# A nanobody against the sheet of an ABM domain

## The starting interface

We begin with a nanobody modelled against the beta strands of its target, an ABM domain-containing protein.

The starting design: QLQLVESGGGLVQPGGSLRLSCEASGFIFSISNTYWYRQAPGKQRELVAFITSRGETGYADSVKGRFTISRDNAKNTVYLQMNSLRPEDTAIYYCVTLDKLRPDVPDYWGKGTPVTVSS

The target: MVDIGGVRLSGRMICATKAEADAVRQHLDAHIERTRAEPGCLLFEITPLGGGHAWSVEELWTDAPTFREHQRRAADSAWGRATAGIERRYRVEGLTPED

Folding the sequences together gives this model.
Amino acid sequence: MVDIGGVRLSGRMICATKAEADAVRQHLDAHIERTRAEPGCLLFEITPLGGGHAWSVEELWTDAPTFREHQRRAADSAWGRATAGIERRYRVEGLTPED
Amino acid sequence: QLQLVESGGGLVQPGGSLRLSCEASGFIFSISNTYWYRQAPGKQRELVAFITSRGETGYADSVKGRFTISRDNAKNTVYLQMNSLRPEDTAIYYCVTLDKLRPDVPDYWGKGTPVTVSS
């Protein structure tokens, strides 16, 4: 059994337009449900910050491979397509530098 | 200013126990998630345990069954009970929290509390 070294992501999504915020609201519940069912997902929270245009994001993954597979799947999803242009200010802890 | 203060570390023999505390000041602890990390000399930091604001917990496989994380919101404190300690648990232990209302502010990290497990 592999120890949880853990990959943690935290930050916010910041919508510039109502259309962007509407896309988040439209796709968020399905994205959360699917993500929480993924292998290695230990914590996945996306929380409105008030004002209708920003969300906090907090994620915890077992290891780098599960985190990266999630990113790949999410980018190819309806969520990824609908939210691709939205500004994200994220910090990631627990990744090793890539070669 | 806003701070996390770890305490409870020390020198203990293999098989012994320690209880670490992480006390928060200056922010809304009750809505925040707290993580314990540890870092041994020459090694990368690793996640040890976490507890959410809702009380959900998780543990690294290496500590599962030996460590217990808990929170006391009235005291703004998270605890890490460490039992059956082994030499490989030797590290500096850090508590970390994110202010969920200010996610663009860097995570709050304590200064760390050293734990040495040695005969």

Every structure here is a computer prediction, and every outcome is calculated from its interface rather than measured. Numbering runs sequentially along each chain, not by an antibody scheme, and residues are the nanobody's unless marked as the target's.

In CDR1, N33 and Y35 hydrogen-bond to target E58, and N33 also reaches target E45. Framework L47 and CDR2's F50 lie against target leucines. In CDR3, L98 and P103 rest on the sheet, while K100, D104 and D107 form salt bridges with target E45, R12 and R8, respectively. Each mutant is built on the best design so far, which we call the template.

## CDR3, CDR2 and target R12

We start with K100G+P103A+D104N+D107Y, and predicted binding is much weaker. These mutations remove all three charges behind CDR3's salt bridges, along with a proline that sits against target G11, R12, L49 and S56. No reliable pose emerges, so we cannot say which loss matters most.

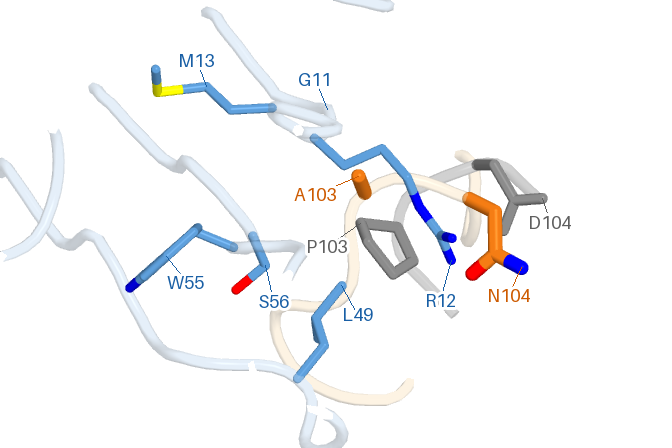
P103A+D104N laid onto the template's pose near target G11, R12, L49 and S56, with old side chains gray, new ones orange and target residues blue. These views use one predicted model apiece and draw its polar contacts as dashes; the text follows the consensus of the predictions, so the two can differ.

With I28T+E56K+R102D+V105A, predicted binding is stronger. In CDR2, K56 gains a hydrogen bond to the backbone of target L42. In CDR3, R102 only grazes target R12, whereas D102 forms a salt bridge with it, plausibly turning repulsion into attraction. A105 adds a backbone hydrogen bond to target R91, while T28 in CDR1 makes no lasting contact. The credit belongs to the set, which becomes our template.

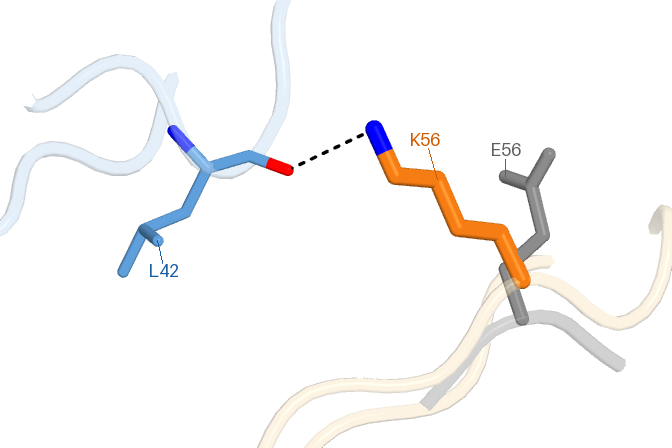
E56K beside target L42.

## Around target R8, E45 and E58

Y35K+L98R+L101I+D107S makes predicted binding much weaker. In the template, Y35 and L98 both lean on target E58, and D107 pairs with target R8 and R91. Positive charges might seem suited to a glutamate, but they come at the cost of an aromatic ring and a leucine, and the mutant cannot be placed with confidence.

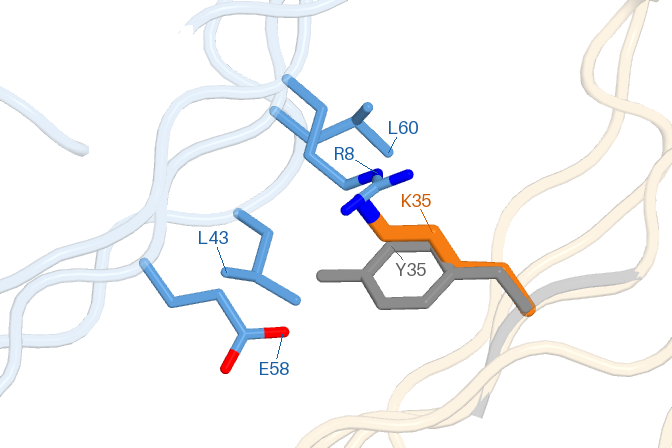
Y35K laid onto the template's pose, with target R8, L43, E58 and L60.

Next comes Y35I+F50Y+L101K+D107Y, also much weaker in predicted binding. Without a dependable pose, we can only infer why: isoleucine cannot make Y35's hydrogen bond, Y50 brings a hydroxyl toward the target's leucines, and Y107 offers its arginines no negative charge.

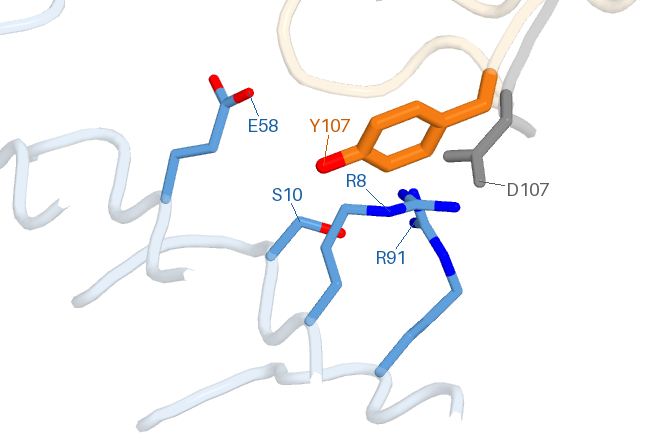
D107Y laid onto the template's pose, with target R8, S10 and R91.

For T52D+L98I+L101D+P103G, the prediction is weaker binding. D52 in CDR2 meets target L43 but puts a negative charge near target E45. G103 gives up the proline's packing for a backbone hydrogen bond to target R12, and both D102 and D104 lose their salt bridges to that arginine. Repulsion and a looser loop may both contribute.

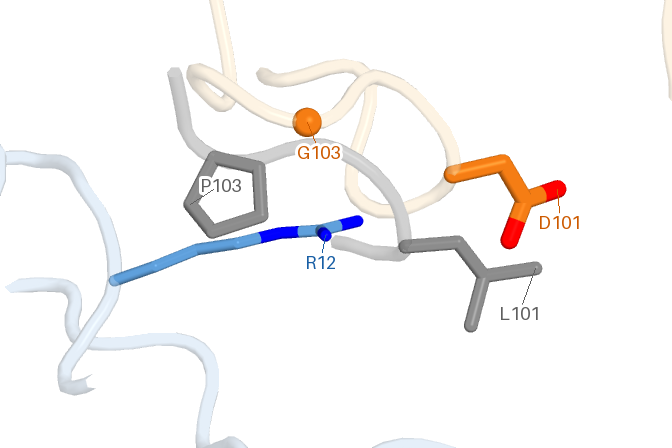
P103G+L101D near target R12, with the template laid onto the new pose.

N33A+K100R gives much weaker predicted binding. Both original residues engage target E45 and E58, N33 through hydrogen bonds and K100 through salt bridges. Alanine's side chain cannot hydrogen-bond, and arginine keeps the charge but changes its shape. Either could explain why no convincing pose appears.

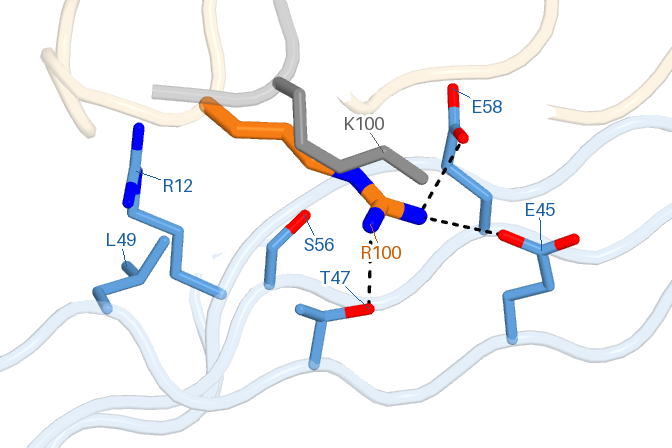
K100R among target E45, T47, S56 and E58.

## CDR3 and the middle of the sheet

Now take L101I+D104S: predicted binding is weaker. Position 101 only brushes the target with either side chain. D104, however, pairs with target R12 and R89, while serine holds no lasting contact, making this mutation the likelier cause.

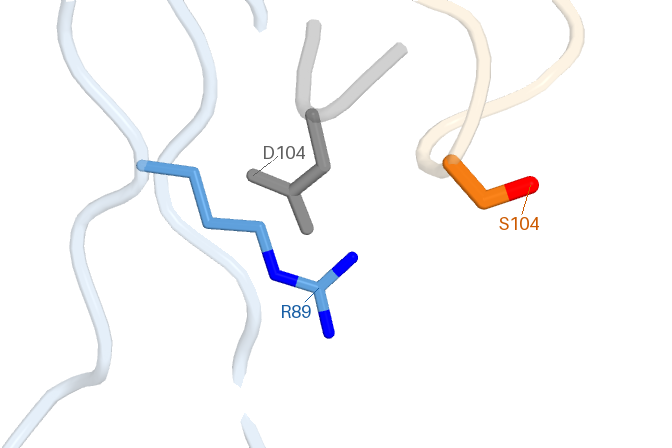
D104S and target R89, with the template laid onto the new pose.

G58A+P106E strengthens predicted binding. Position 58 in CDR2 has no stable partner before or after, but E106 in CDR3 makes a salt bridge to target R91 where proline had no contact. A105 also settles against target G11 and R12. These gains seem to outweigh losses that include D102's salt bridge, and we carry both mutations forward.

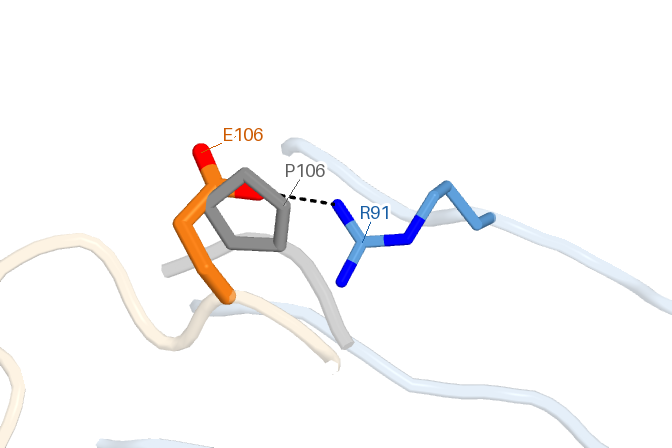
P106E and target R91, with the previous template laid onto the new pose.

With N33V+Y35Q+D102M+P103V, predicted binding is much weaker. This mutant alters both CDR1 residues that hydrogen-bond to target E58, along with two in CDR3. Valine has no polar side-chain group and glutamine lacks tyrosine's broad ring, though the pose is too uncertain to confirm either explanation.

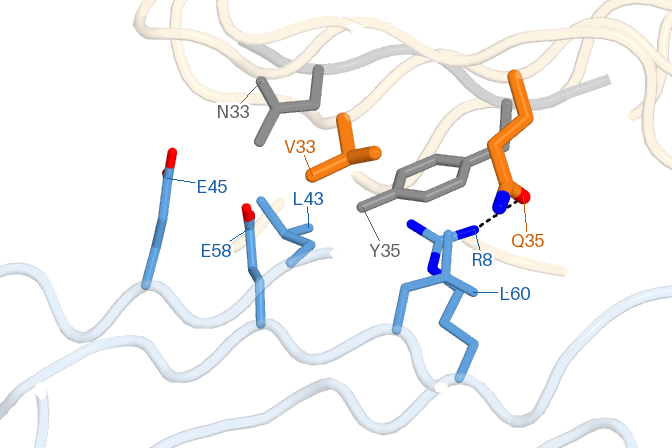
Y35Q+N33V with target R8, E45, E58 and L60.

L98I+A105V leaves predicted binding much weaker too. I98 still touches target E58 and adds target S10, but V105 loses alanine's contact with target S56 and its backbone hydrogen bond to target R91. The salt bridges from D104 to target R12 and D107 to target R91 also go. Perhaps branching close to the backbone distorts CDR3.

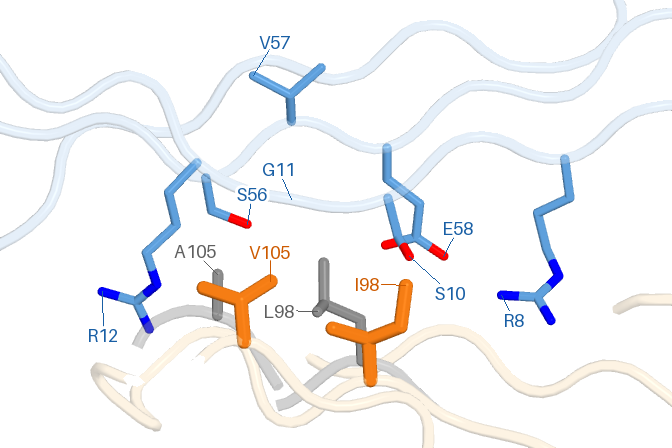
A105V+L98I with target S10, G11, R12, S56 and E58.

## The leucine patch and its polar neighbours

Y35W+F50I+P103D+D107Y is predicted to bind much more weakly. It enlarges the ring beside target E58, removes the ring on target L42 and L60, and takes away the charge facing target R8 and R91. With no trustworthy pose, we cannot separate these effects.

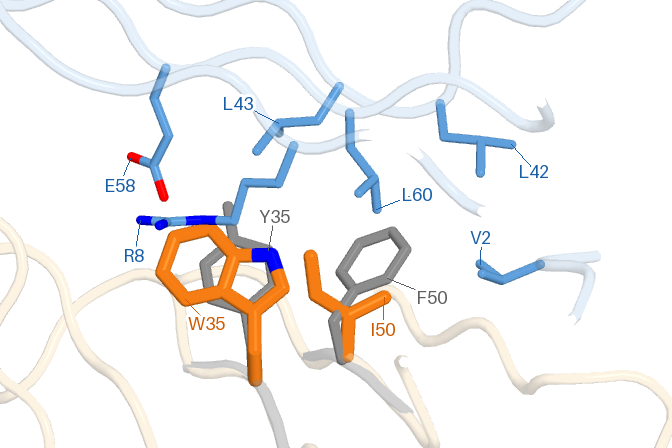
Y35W+F50I laid onto the template's pose, with target R8, L42, E58 and L60.

For I31L+T52S+L101T+P103D, predicted binding comes out weaker. Positions 31 in CDR1 and 101 in CDR3 have no stable contacts either way, and D103 keeps proline's backbone hydrogen bond to target R12. S52 loses a light touch on target L43, and F50 shifts from target L42 to L43. These small changes do not clearly explain the result.

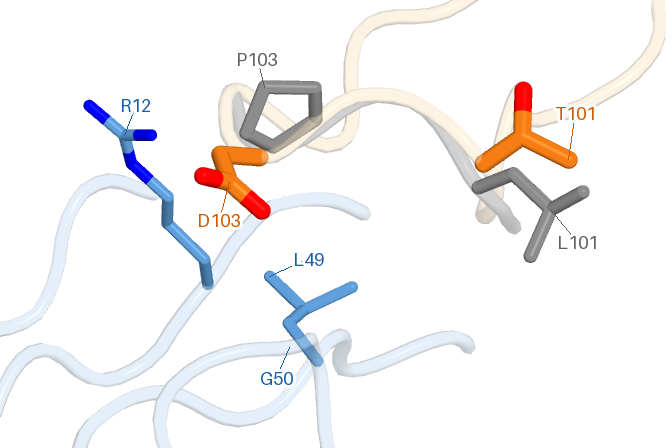
P103D+L101T near target R12, L49 and G50.

Y59F+D107S produces much weaker predicted binding. Position 59 in CDR2 engages nothing consistently, so suspicion falls on 107. Aspartate there bridges target R8 and R91 and hydrogen-bonds to target S10, whereas serine manages only a hydrogen bond to target R8. D104's salt bridge to target R12 disappears as well, suggesting that D107 helps position the loop.

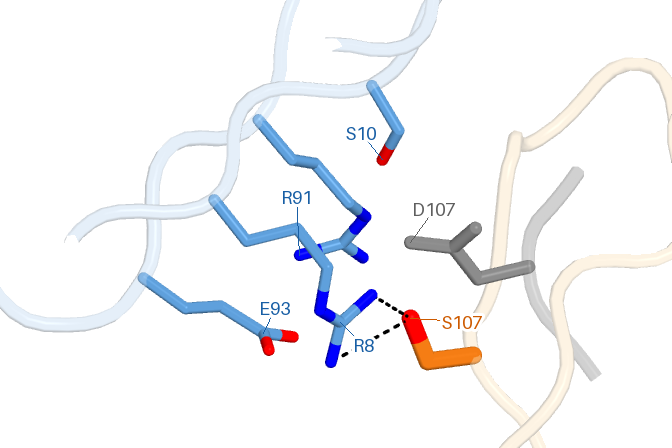
D107S with target R8, S10, R91 and E93.

After N33V+D102E, predicted binding is again much weaker. V33 fits against target L43, E45 and E58 but cannot replace asparagine's hydrogen bonds to the glutamates. E102 gains a backbone hydrogen bond to target R12, while D104 loses its salt bridge there. Covering two acids with a nonpolar group is probably costly.

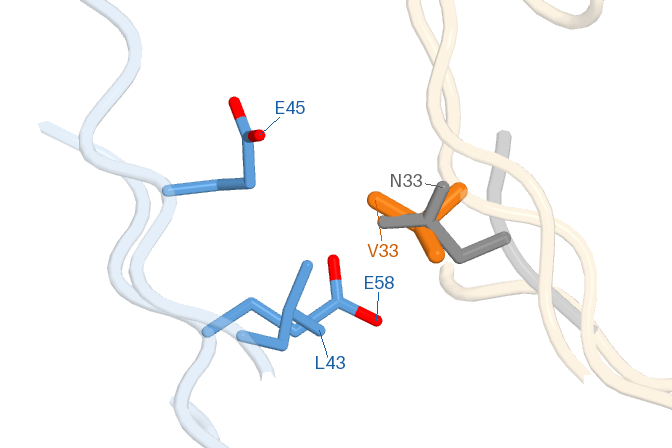
N33V against target L43, E45 and E58.

## CDR2, CDR3 and target E45

Y59F+K100E+D102G+D104G makes predicted binding much weaker. The lysine paired with target E45 becomes a like charge, and the aspartate paired with target R12 vanishes. Two glycines may also loosen CDR3, and the mutant finds no reliable pose.

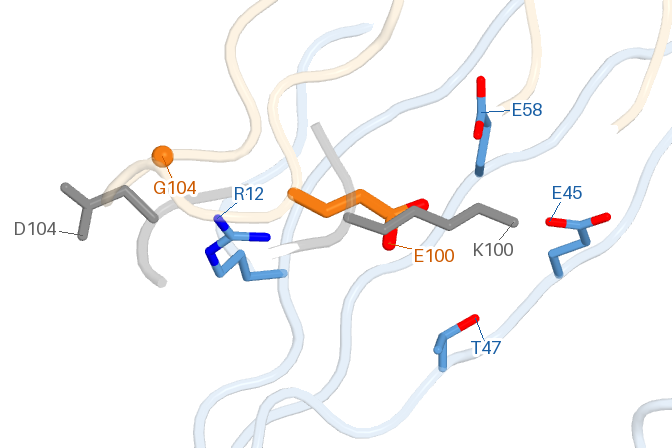
K100E+D104G with target R12, E45, T47 and E58.

With T52W+A58W+L98H+A105T, we get much weaker predicted binding. Two small CDR2 residues become bulky, and polar groups replace L98 against target E58 and A105 against target G11, R12 and S56. Crowding is plausible, but we have no dependable pose to check.

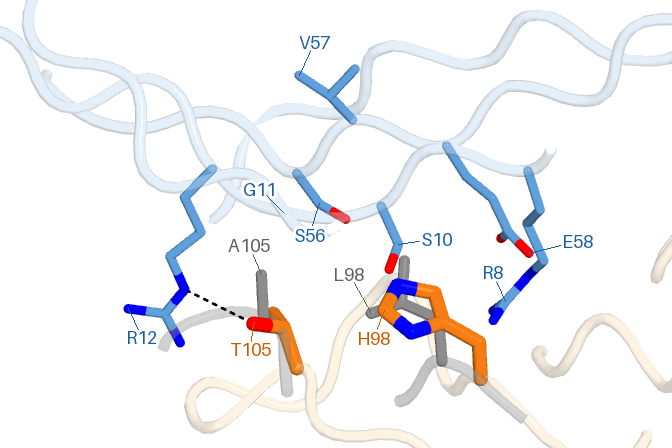
A105T+L98H with target G11, R12, S56 and E58.

R54E+D99Y+L101T+P103D gives stronger predicted binding and becomes the template. The contacts do not readily say why. E54 in CDR2 sits near the like-charged target E45, Y99 has no stable partner, T101 grazes target L49 and G50, and D103 keeps the backbone bond to target R12. K100 trades its salt bridge for packing against target L49 and S56. Since L101T+P103D also appears in a weaker mutant, the accompanying mutations presumably make the difference.

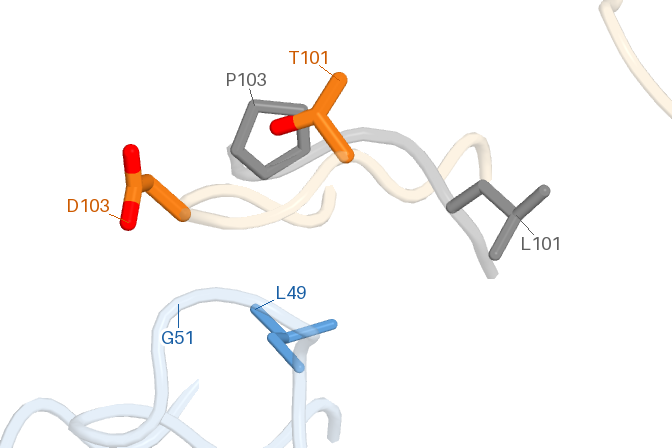
P103D+L101T near target L49 and G51.

For N33H+T52Y, predicted binding is much weaker. H33 hydrogen-bonds to target E45 but lets go of target E58. Y52 reaches beyond threonine's light contact with target L43, hydrogen-bonding to target R36 and the backbone of target F44. The nanobody adopts a different pose, perhaps because the larger rings do not fit the old one.

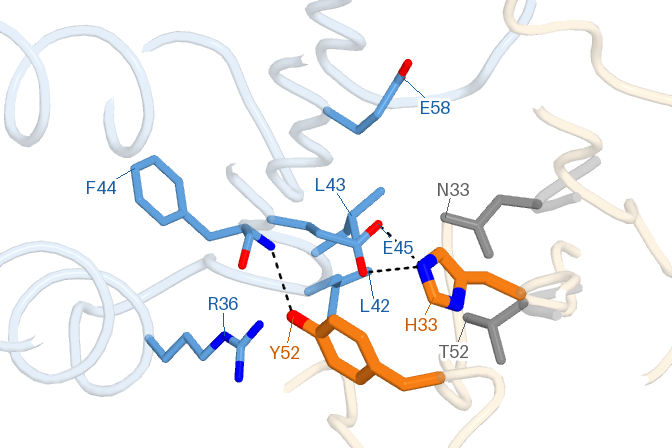
N33H+T52Y with target R36, L43, F44, E45 and E58.

## The whole interface

Our best design carries I28T+R54E+E56K+G58A+D99Y+L101T+R102D+P103D+V105A+P106E. Its interface is confidently modelled, and its predicted binding is much stronger than the starting design's.

Its sequence: QLQLVESGGGLVQPGGSLRLSCEASGFTFSISNTYWYRQAPGKQRELVAFITSEGKTAYADSVKGRFTISRDNAKNTVYLQMNSLRPEDTAIYYCVTLYKTDDDAEDYWGKGTPVTVSS

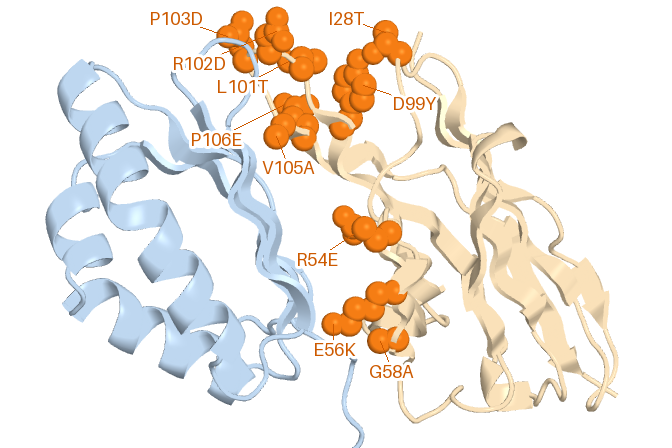
The final complex, with the target pale blue, the nanobody pale orange and side chains that differ from the start as orange spheres.

So what does this target want? At the centre, the predictions favor a compact hydrogen-bonding residue, N33, for target E45 and E58, supported by aromatic Y35 and nonpolar L98. They favor hydrophobic L47 and F50 over target L60, and framework R45, Y37 and W109 around target E93.

In CDR3, they favor acids facing arginines, above all D104 for target R12 and D107 for target R8. D102 lies along target G50 and G51 through backbone hydrogen bonds, while K100 and the small A105 rest on target S56.

The predictions argue against neutralizing 104 or 107, replacing N33, Y35, L98 or K100, and enlarging A105. Because these mutations always come in groups, each preference remains an inference about modelled binding.